# Replacements in an antibody Fv against protein yciN

The target was protein yciN: MQTETLPIKRKQLLEKANKIIRKHDDFIQGMYADDVEQKGEVLVFKGEYFLDSYNLPTTKSTDVFNMFKHLAHILSKKYHLAD

The starting Fv, numbered sequentially along its heavy (H:) and light (L:) chains, was: VH: QITLKESGPTLVKPTQTLTLTCTVSGFSLTKHRVNWIRQPPGKALEWLGVIYSYGDTVYNAAFMSRLTITKDNSKNQVVLTMNNMDPVDTATYYCARRLDVGSIWIFAYWGQGTLVTVSS VL: DIQMTQSPSSLSASVGDRVTITCKASQDIEKSLAWYQQKPGKAPKLLIYDASKRATGVPDRFSGSGYGTDFTFTISSLQPEDIATYFCQQYYALPLTFGQGTKLEIK

Predicted starting complex, target first:
Amino acid sequence: MQTETLPIKRKQLLEKANKIIRKHDDFIQGMYADDVEQKGEVLVFKGEYFLDSYNLPTTKSTDVFNMFKHLAHILSKKYHLAD
Amino acid sequence: QITLKESGPTLVKPTQTLTLTCTVSGFSLTKHRVNWIRQPPGKALEWLGVIYSYGDTVYNAAFMSRLTITKDNSKNQVVLTMNNMDPVDTATYYCARRLDVGSIWIFAYWGQGTLVTVSS
Amino acid sequence: DIQMTQSPSSLSASVGDRVTITCKASQDIEKSLAWYQQKPGKAPKLLIYDASKRATGVPDRFSGSGYGTDFTFTISSLQPEDIATYFCQQYYALPLTFGQGTKLEIK
């Protein structure tokens, strides 16, 4: 495990994240990361959460949440956001 | 050929902890999630929870205080642990995997199930 | 939790009959509904998902329809091997919930 991370621009990081999403067995139609935020050493991905009309989680929301946790886990080890 | 098989004790006393093992074949636990579902005799199925390929779990709130799902990817095993068993927990316990297409919350692959009886 | 209520709880019909079973969700679940067949002592078998799509290898006499809260499962011409309990499952929200089942018998 490398102890240092590589700088990466937002657009390139989102492209990598969405490639991982599309190839993943947990992919669902419409699942997509549209933003990412650096919080300390952790990358936090954001996107469509498929909330219901009362803004409550659906099963699709749970799938997105778990995918974004997976992305954070694997990509935070390799990259950090840089301007 | 995808298979799942439940194993473990078939008789448990009240207050004891149940441990069931689901052994899978024909797919990798590093790529696929596994669900646990139970069926009390003559009653509807109850979804217990899921372990994702990356090890995260989601539990039915009705059981989450006493339910743990873990796995060992190299042994192809998913383990259900349920504490403080009660006679109402008597059921056939299944592990299951999603259909390859469509929704990831519908189950095309099921184990044969194992009946667990909770009684004195 | 989303409650799934099936009707009827049991049904007796003759070979060749058209059989209809309904499932009602306690809230709007769009098309996130599946139908299963379960024979005694066996694990469930998936028949229908997304309210109307047949799973691979499922005979075309089995069909489903509905959207929102009201769903229908139909066997167009009942066969002897169709003796089973049939039940629905919603997957719109967690926890996943199942109907109590409809026991189908052949006269």

Every structure and outcome here came from computation, not from experiment.

## H:Arg98Tyr

The first replacement, H:Arg98Tyr in CDR-H3, was predicted to be deleterious. Arginine had donated a hydrogen bond to the backbone of the target's Asp25, whereas tyrosine only grazed that residue. Removing a positive charge beside an acidic loop probably added to the cost.

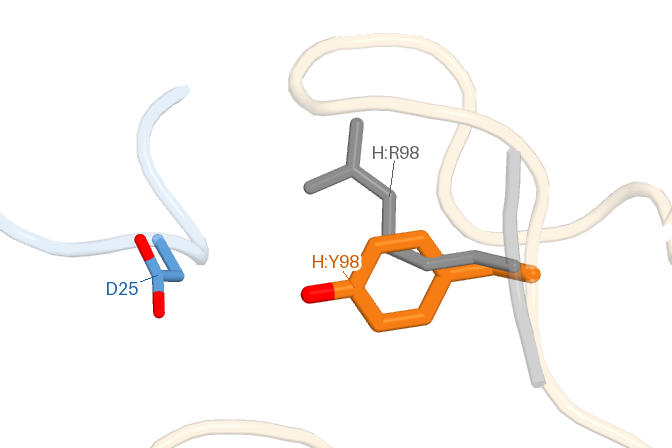
H:Arg98Tyr beside Asp25, with the old side chain gray, the new one orange and the target blue. Only one of the repeated predictions is pictured each time, with dashes for its possible hydrogen bonds; the discussion ignores those that don't recur across predictions.

## H:Trp105Pro

The calculation strongly disfavored H:Trp105Pro, also in CDR-H3. Tryptophan had rested against Thr59 and Asp63 in a helical part of the target and hydrogen-bonded to Asp63. Proline has neither the broad ring nor the donor, which may explain the loss, although its position could not be modelled reliably.

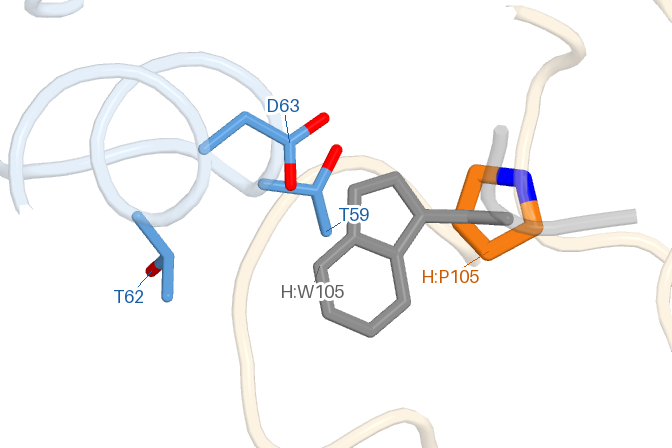
H:Trp105Pro with target Thr59, Thr62 and Asp63.

## H:Asp56Ser

In CDR-H2, H:Asp56Ser was predicted to be beneficial. A salt bridge to target Lys69 gave way to a hydrogen bond with Asn66. Elsewhere, H:Tyr54 gained a hydrogen bond to the backbone of target Met67, and H:Arg98 a salt bridge to Asp25. A small, uncharged residue may have let the loops settle more comfortably, outweighing the lost ion pair. This became the best design so far, and the serine was carried forward.

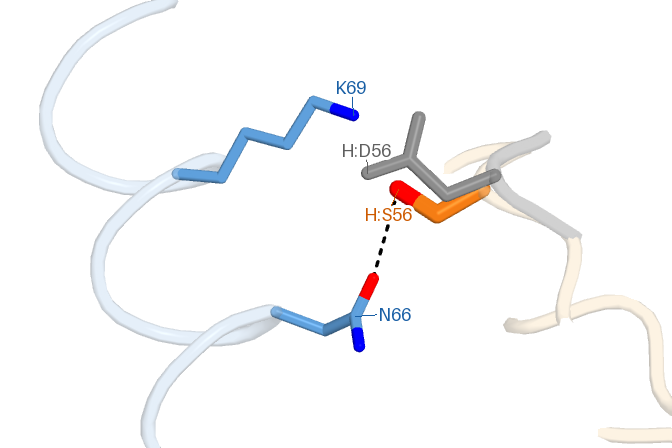
H:Asp56Ser with target Asn66 and Lys69.

## L:Tyr91Leu

L:Tyr91Leu, in CDR-L3, came out neutral against the best design so far and was not kept. This position hydrogen-bonded to target Thr59 through its backbone, which leucine could do too. H:Ser53 gained a hydrogen bond to target His24, while H:Ser56 lost its bond to Asn66 and H:Ile104 its contact with Asp63.

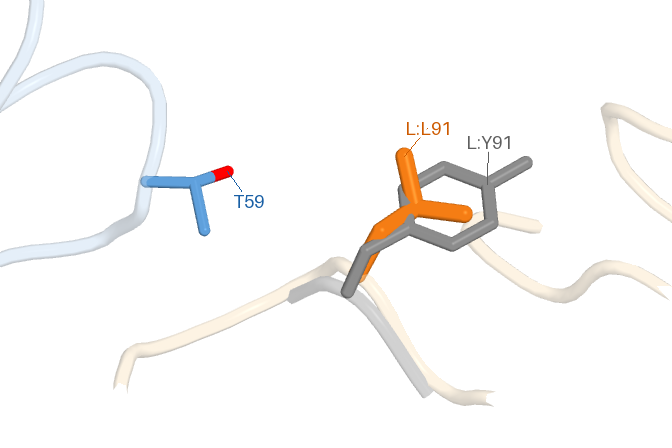
L:Tyr91Leu with target Thr59.

## H:Trp105Ser

The prediction for H:Trp105Ser was unfavorable. Serine made no lasting contact with the target, presumably being too short to reach Thr59 and Asp63 as the indole had. New contacts appeared elsewhere, including a backbone hydrogen bond between H:Lys31 and target Asp25, but others vanished, among them the H:Arg98 salt bridge.

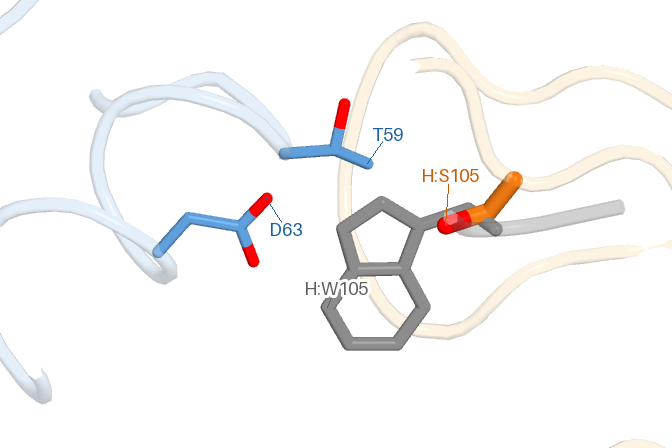
H:Trp105Ser with target Thr59 and Asp63.

## H:Trp105Asn

H:Trp105Asn was predicted to be severely deleterious. Asparagine merely brushed target Thr59 and, despite its amide donor, did not recover the hydrogen bond to Asp63. Polarity alone thus seemed no substitute for a large, flat ring. The contacts did not explain why asparagine fared worse than serine.

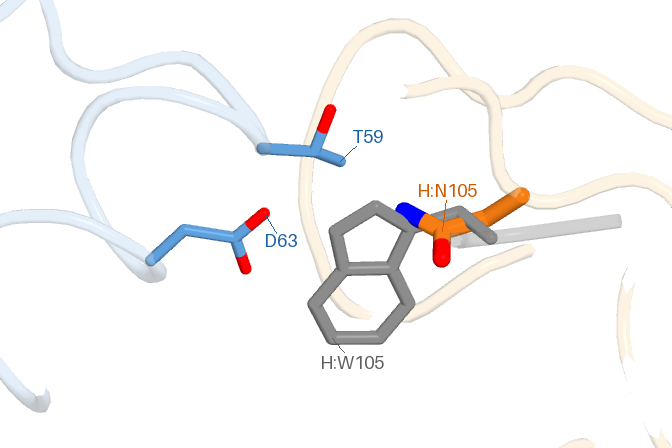
H:Trp105Asn with target Thr59 and Asp63.

## L:Tyr91Thr

The calculation was indifferent to L:Tyr91Thr, so tyrosine stayed. The backbone hydrogen bond to target Thr59 survived, and the neighboring L:Tyr92 gained a backbone bond to the same residue. Aromatic, aliphatic and small polar residues had now performed alike at L:91, suggesting that its main chain did the work.

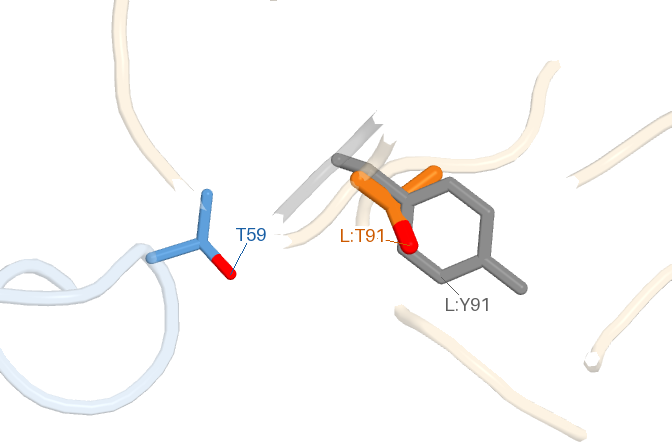
L:Tyr91Thr with target Thr59.

## L:Tyr92Phe

One position along CDR-L3, L:Tyr92Phe was predicted to be neutral and was not adopted. Like tyrosine, phenylalanine lay against target Asp52 and Thr58 and shared a backbone-to-backbone hydrogen bond with Thr59. The hydroxyl therefore appeared dispensable.

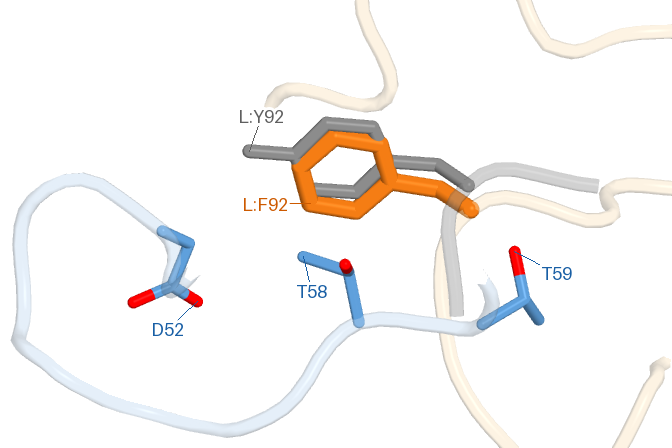
L:Tyr92Phe with target Asp52, Thr58 and Thr59.

## L:Leu96Asn

L:Leu96Asn, in the same loop, was disfavored by the calculation. Both residues made only glancing contact with target Thr59, so the direct contacts offered no explanation. However, H:Arg98 lost its salt bridge to target Asp25, and H:Ile104 its contact with Asp63. The leucine may have supported CDR-H3 through hydrophobic packing that a polar amide could not supply.

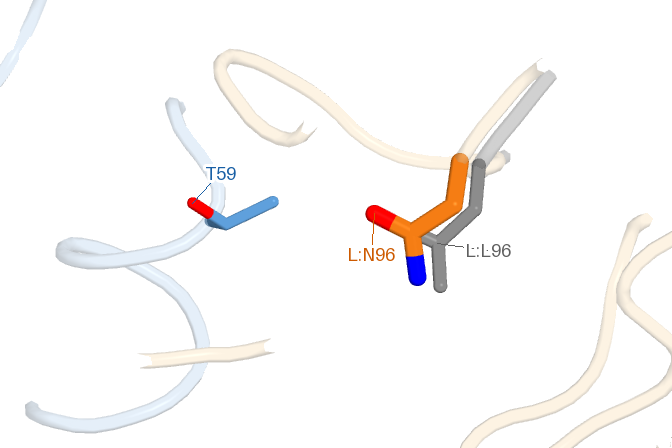
L:Leu96Asn with target Thr59.

## L:Tyr92Ser

A deleterious effect was predicted for L:Tyr92Ser. Serine preserved the backbone bond to target Thr59 but no longer covered Asp52 and Thr58, and the H:Arg98 salt bridge to Asp25 also disappeared. Set beside the phenylalanine trial, this pointed to the ring as the useful part of the side chain.

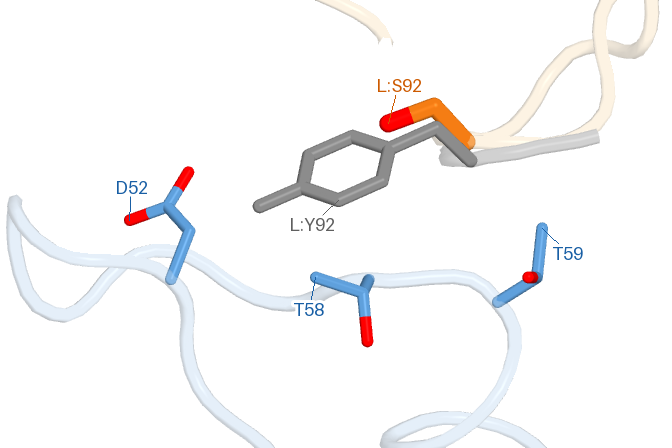
L:Tyr92Ser with target Asp52, Thr58 and Thr59.

## L:Leu94Gln

The calculation disfavored L:Leu94Gln in CDR-L3. Leucine had nestled against target Thr59 and Thr62, which glutamine hardly reached. Threonine carries a methyl group as well as a hydroxyl, so this pair plausibly suited a branched, nonpolar partner. The heavy-chain contacts changed too: H:His32 lost its hydrogen bond to target Asp25, and the H:Arg98 salt bridge moved from Asp25 to Asp26.

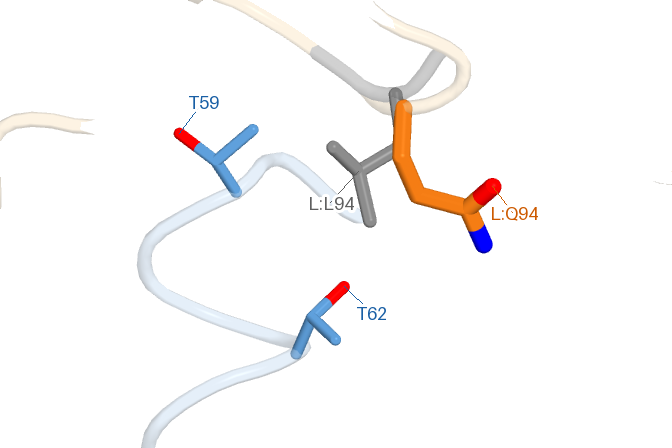
L:Leu94Gln with target Thr59 and Thr62.

## H:Arg98Lys

H:Arg98Lys left the prediction essentially unchanged, and arginine was retained. Lysine kept the salt bridge to target Asp25 but dropped the hydrogen bond to its backbone. Together with the earlier tyrosine trial, this suggested that positive charge mattered more here than arginine's particular geometry.

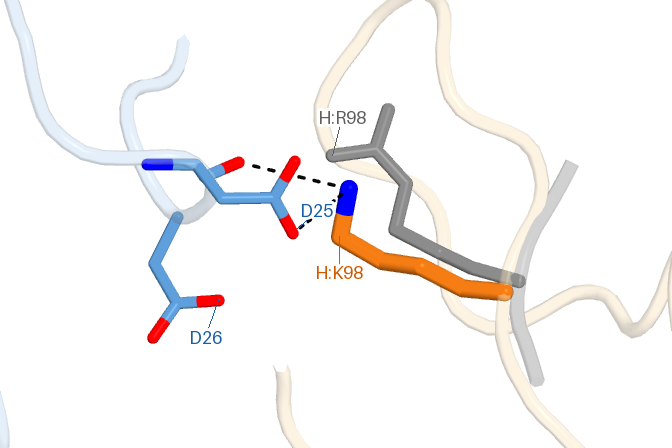
H:Arg98Lys with target Asp25 and Asp26.

## L:Tyr92Asn

L:Tyr92Asn was computed to be deleterious. Like serine, asparagine held the backbone bond to target Thr59 while giving up Asp52 and Thr58. Among several shifts in CDR-H3, H:Ser103 picked up contacts with target Ile28 and Asp63, but these apparently could not make up for the missing ring.

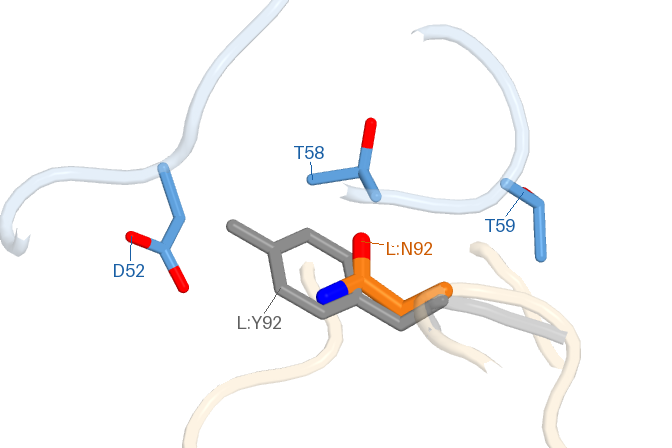
L:Tyr92Asn with target Asp52, Thr58 and Thr59.

## H:Tyr52His

In CDR-H2, H:Tyr52His was heavily disfavored by the calculation. Histidine stayed against target Asn66 and even hydrogen-bonded to it, but tyrosine's bond to Asp63 was gone, probably because the shorter side chain could not span the distance. The hydrogen bonds from H:Tyr54 to target Met67 and from H:Ser56 to Asn66 went too, as did the H:Arg98 salt bridge. Tyrosine may therefore have helped hold the wider interface in register.

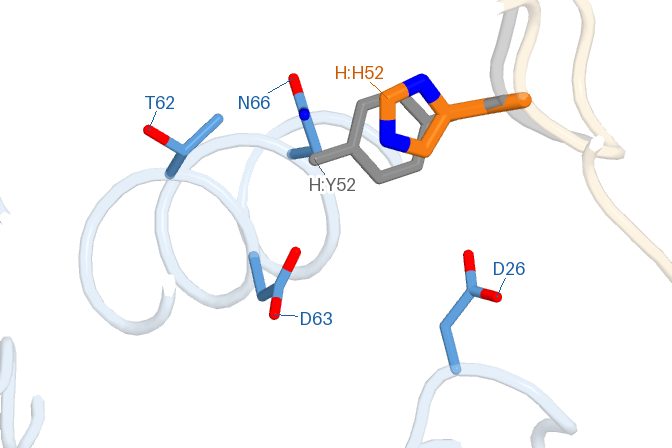
H:Tyr52His with target Asp26, Thr62, Asp63 and Asn66.

## H:Ser56Pro

H:Ser56Pro was predicted to be neutral, so serine remained. Proline leaned on target Asn66 instead of hydrogen-bonding to it. Meanwhile H:His32 and H:Arg98 lost their bonds to target Asp25, the arginine paired with Asp26, and H:Ser103 met Ile28 and Lys60. Since proline served about as well as serine, the earlier gain may have owed more to removing aspartate than to adding a hydroxyl.

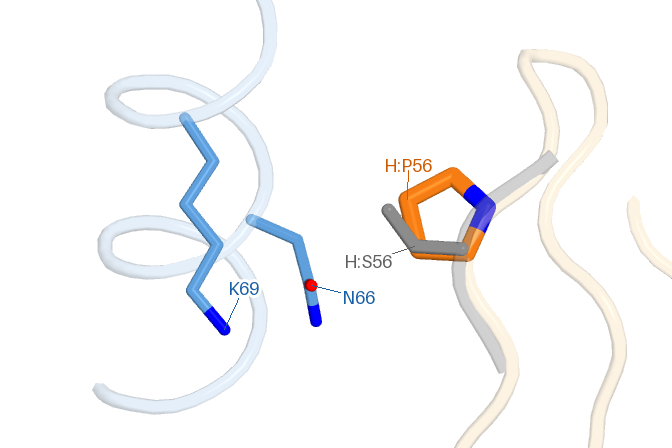
H:Ser56Pro with target Asn66 and Lys69.

## H:Ile104His

The calculation favored H:Ile104His in CDR-H3, and the replacement was kept. Isoleucine had sat against target Ile28 and Asp63. Histidine instead lay on Asp26 and hydrogen-bonded to the backbone of Asp25 and Phe27, while H:Ser53 gained a bond to target His24. Loops often leave backbone groups exposed, and the imidazole nitrogens probably satisfied these as a hydrocarbon could not.

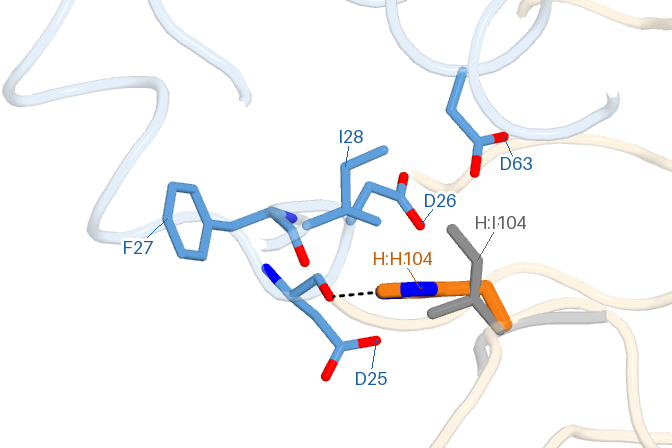
H:Ile104His with target Asp25, Asp26, Phe27, Ile28 and Asp63.

## H:Asp56Ser + H:Ile104His

The best design overall carried H:Asp56Ser + H:Ile104His. It was strongly favored over the starting Fv by the calculation, and its interface was modelled with confidence.

Its sequence was: VH: QITLKESGPTLVKPTQTLTLTCTVSGFSLTKHRVNWIRQPPGKALEWLGVIYSYGSTVYNAAFMSRLTITKDNSKNQVVLTMNNMDPVDTATYYCARRLDVGSHWIFAYWGQGTLVTVSS VL: DIQMTQSPSSLSASVGDRVTITCKASQDIEKSLAWYQQKPGKAPKLLIYDASKRATGVPDRFSGSGYGTDFTFTISSLQPEDIATYFCQQYYALPLTFGQGTKLEIK

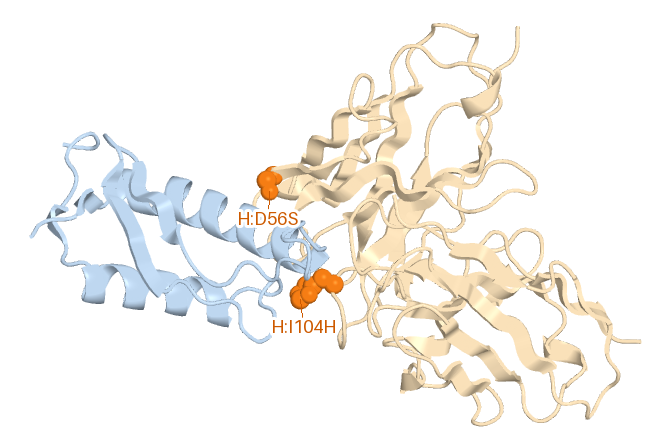
The whole final complex, with the target pale blue, the binder pale orange and the side chains of H:Ser56 and H:His104 as orange spheres.

## What the predictions favored against yciN

Along the target's helical surface, the predictions favored large aromatic residues able to hydrogen-bond to Asp63, namely H:Trp105 and H:Tyr52, with nonpolar L:Leu94 against Thr59 and Thr62. Near Asn66, an uncharged serine or proline suited H:56. Over target Asp52 and Thr58, L:92 did best with a ring, either tyrosine or phenylalanine, whereas L:91 bonded through its backbone and tolerated both replacements tried.

At the target's acidic loop, from His24 to Ile28, they favored arginine or lysine at H:98 and a histidine at H:104 that could reach the backbone. H:His32, H:Arg33 and H:Tyr54 also contacted this loop, with H:Arg33 bridging Asp26 and Asp63, but they were never varied.

The changes to avoid, by these predictions, were shrinking the aromatics at H:105, H:52 or L:92, removing the positive charge at H:98, restoring aspartate at H:56, and putting polar amides in place of L:Leu94 or L:Leu96.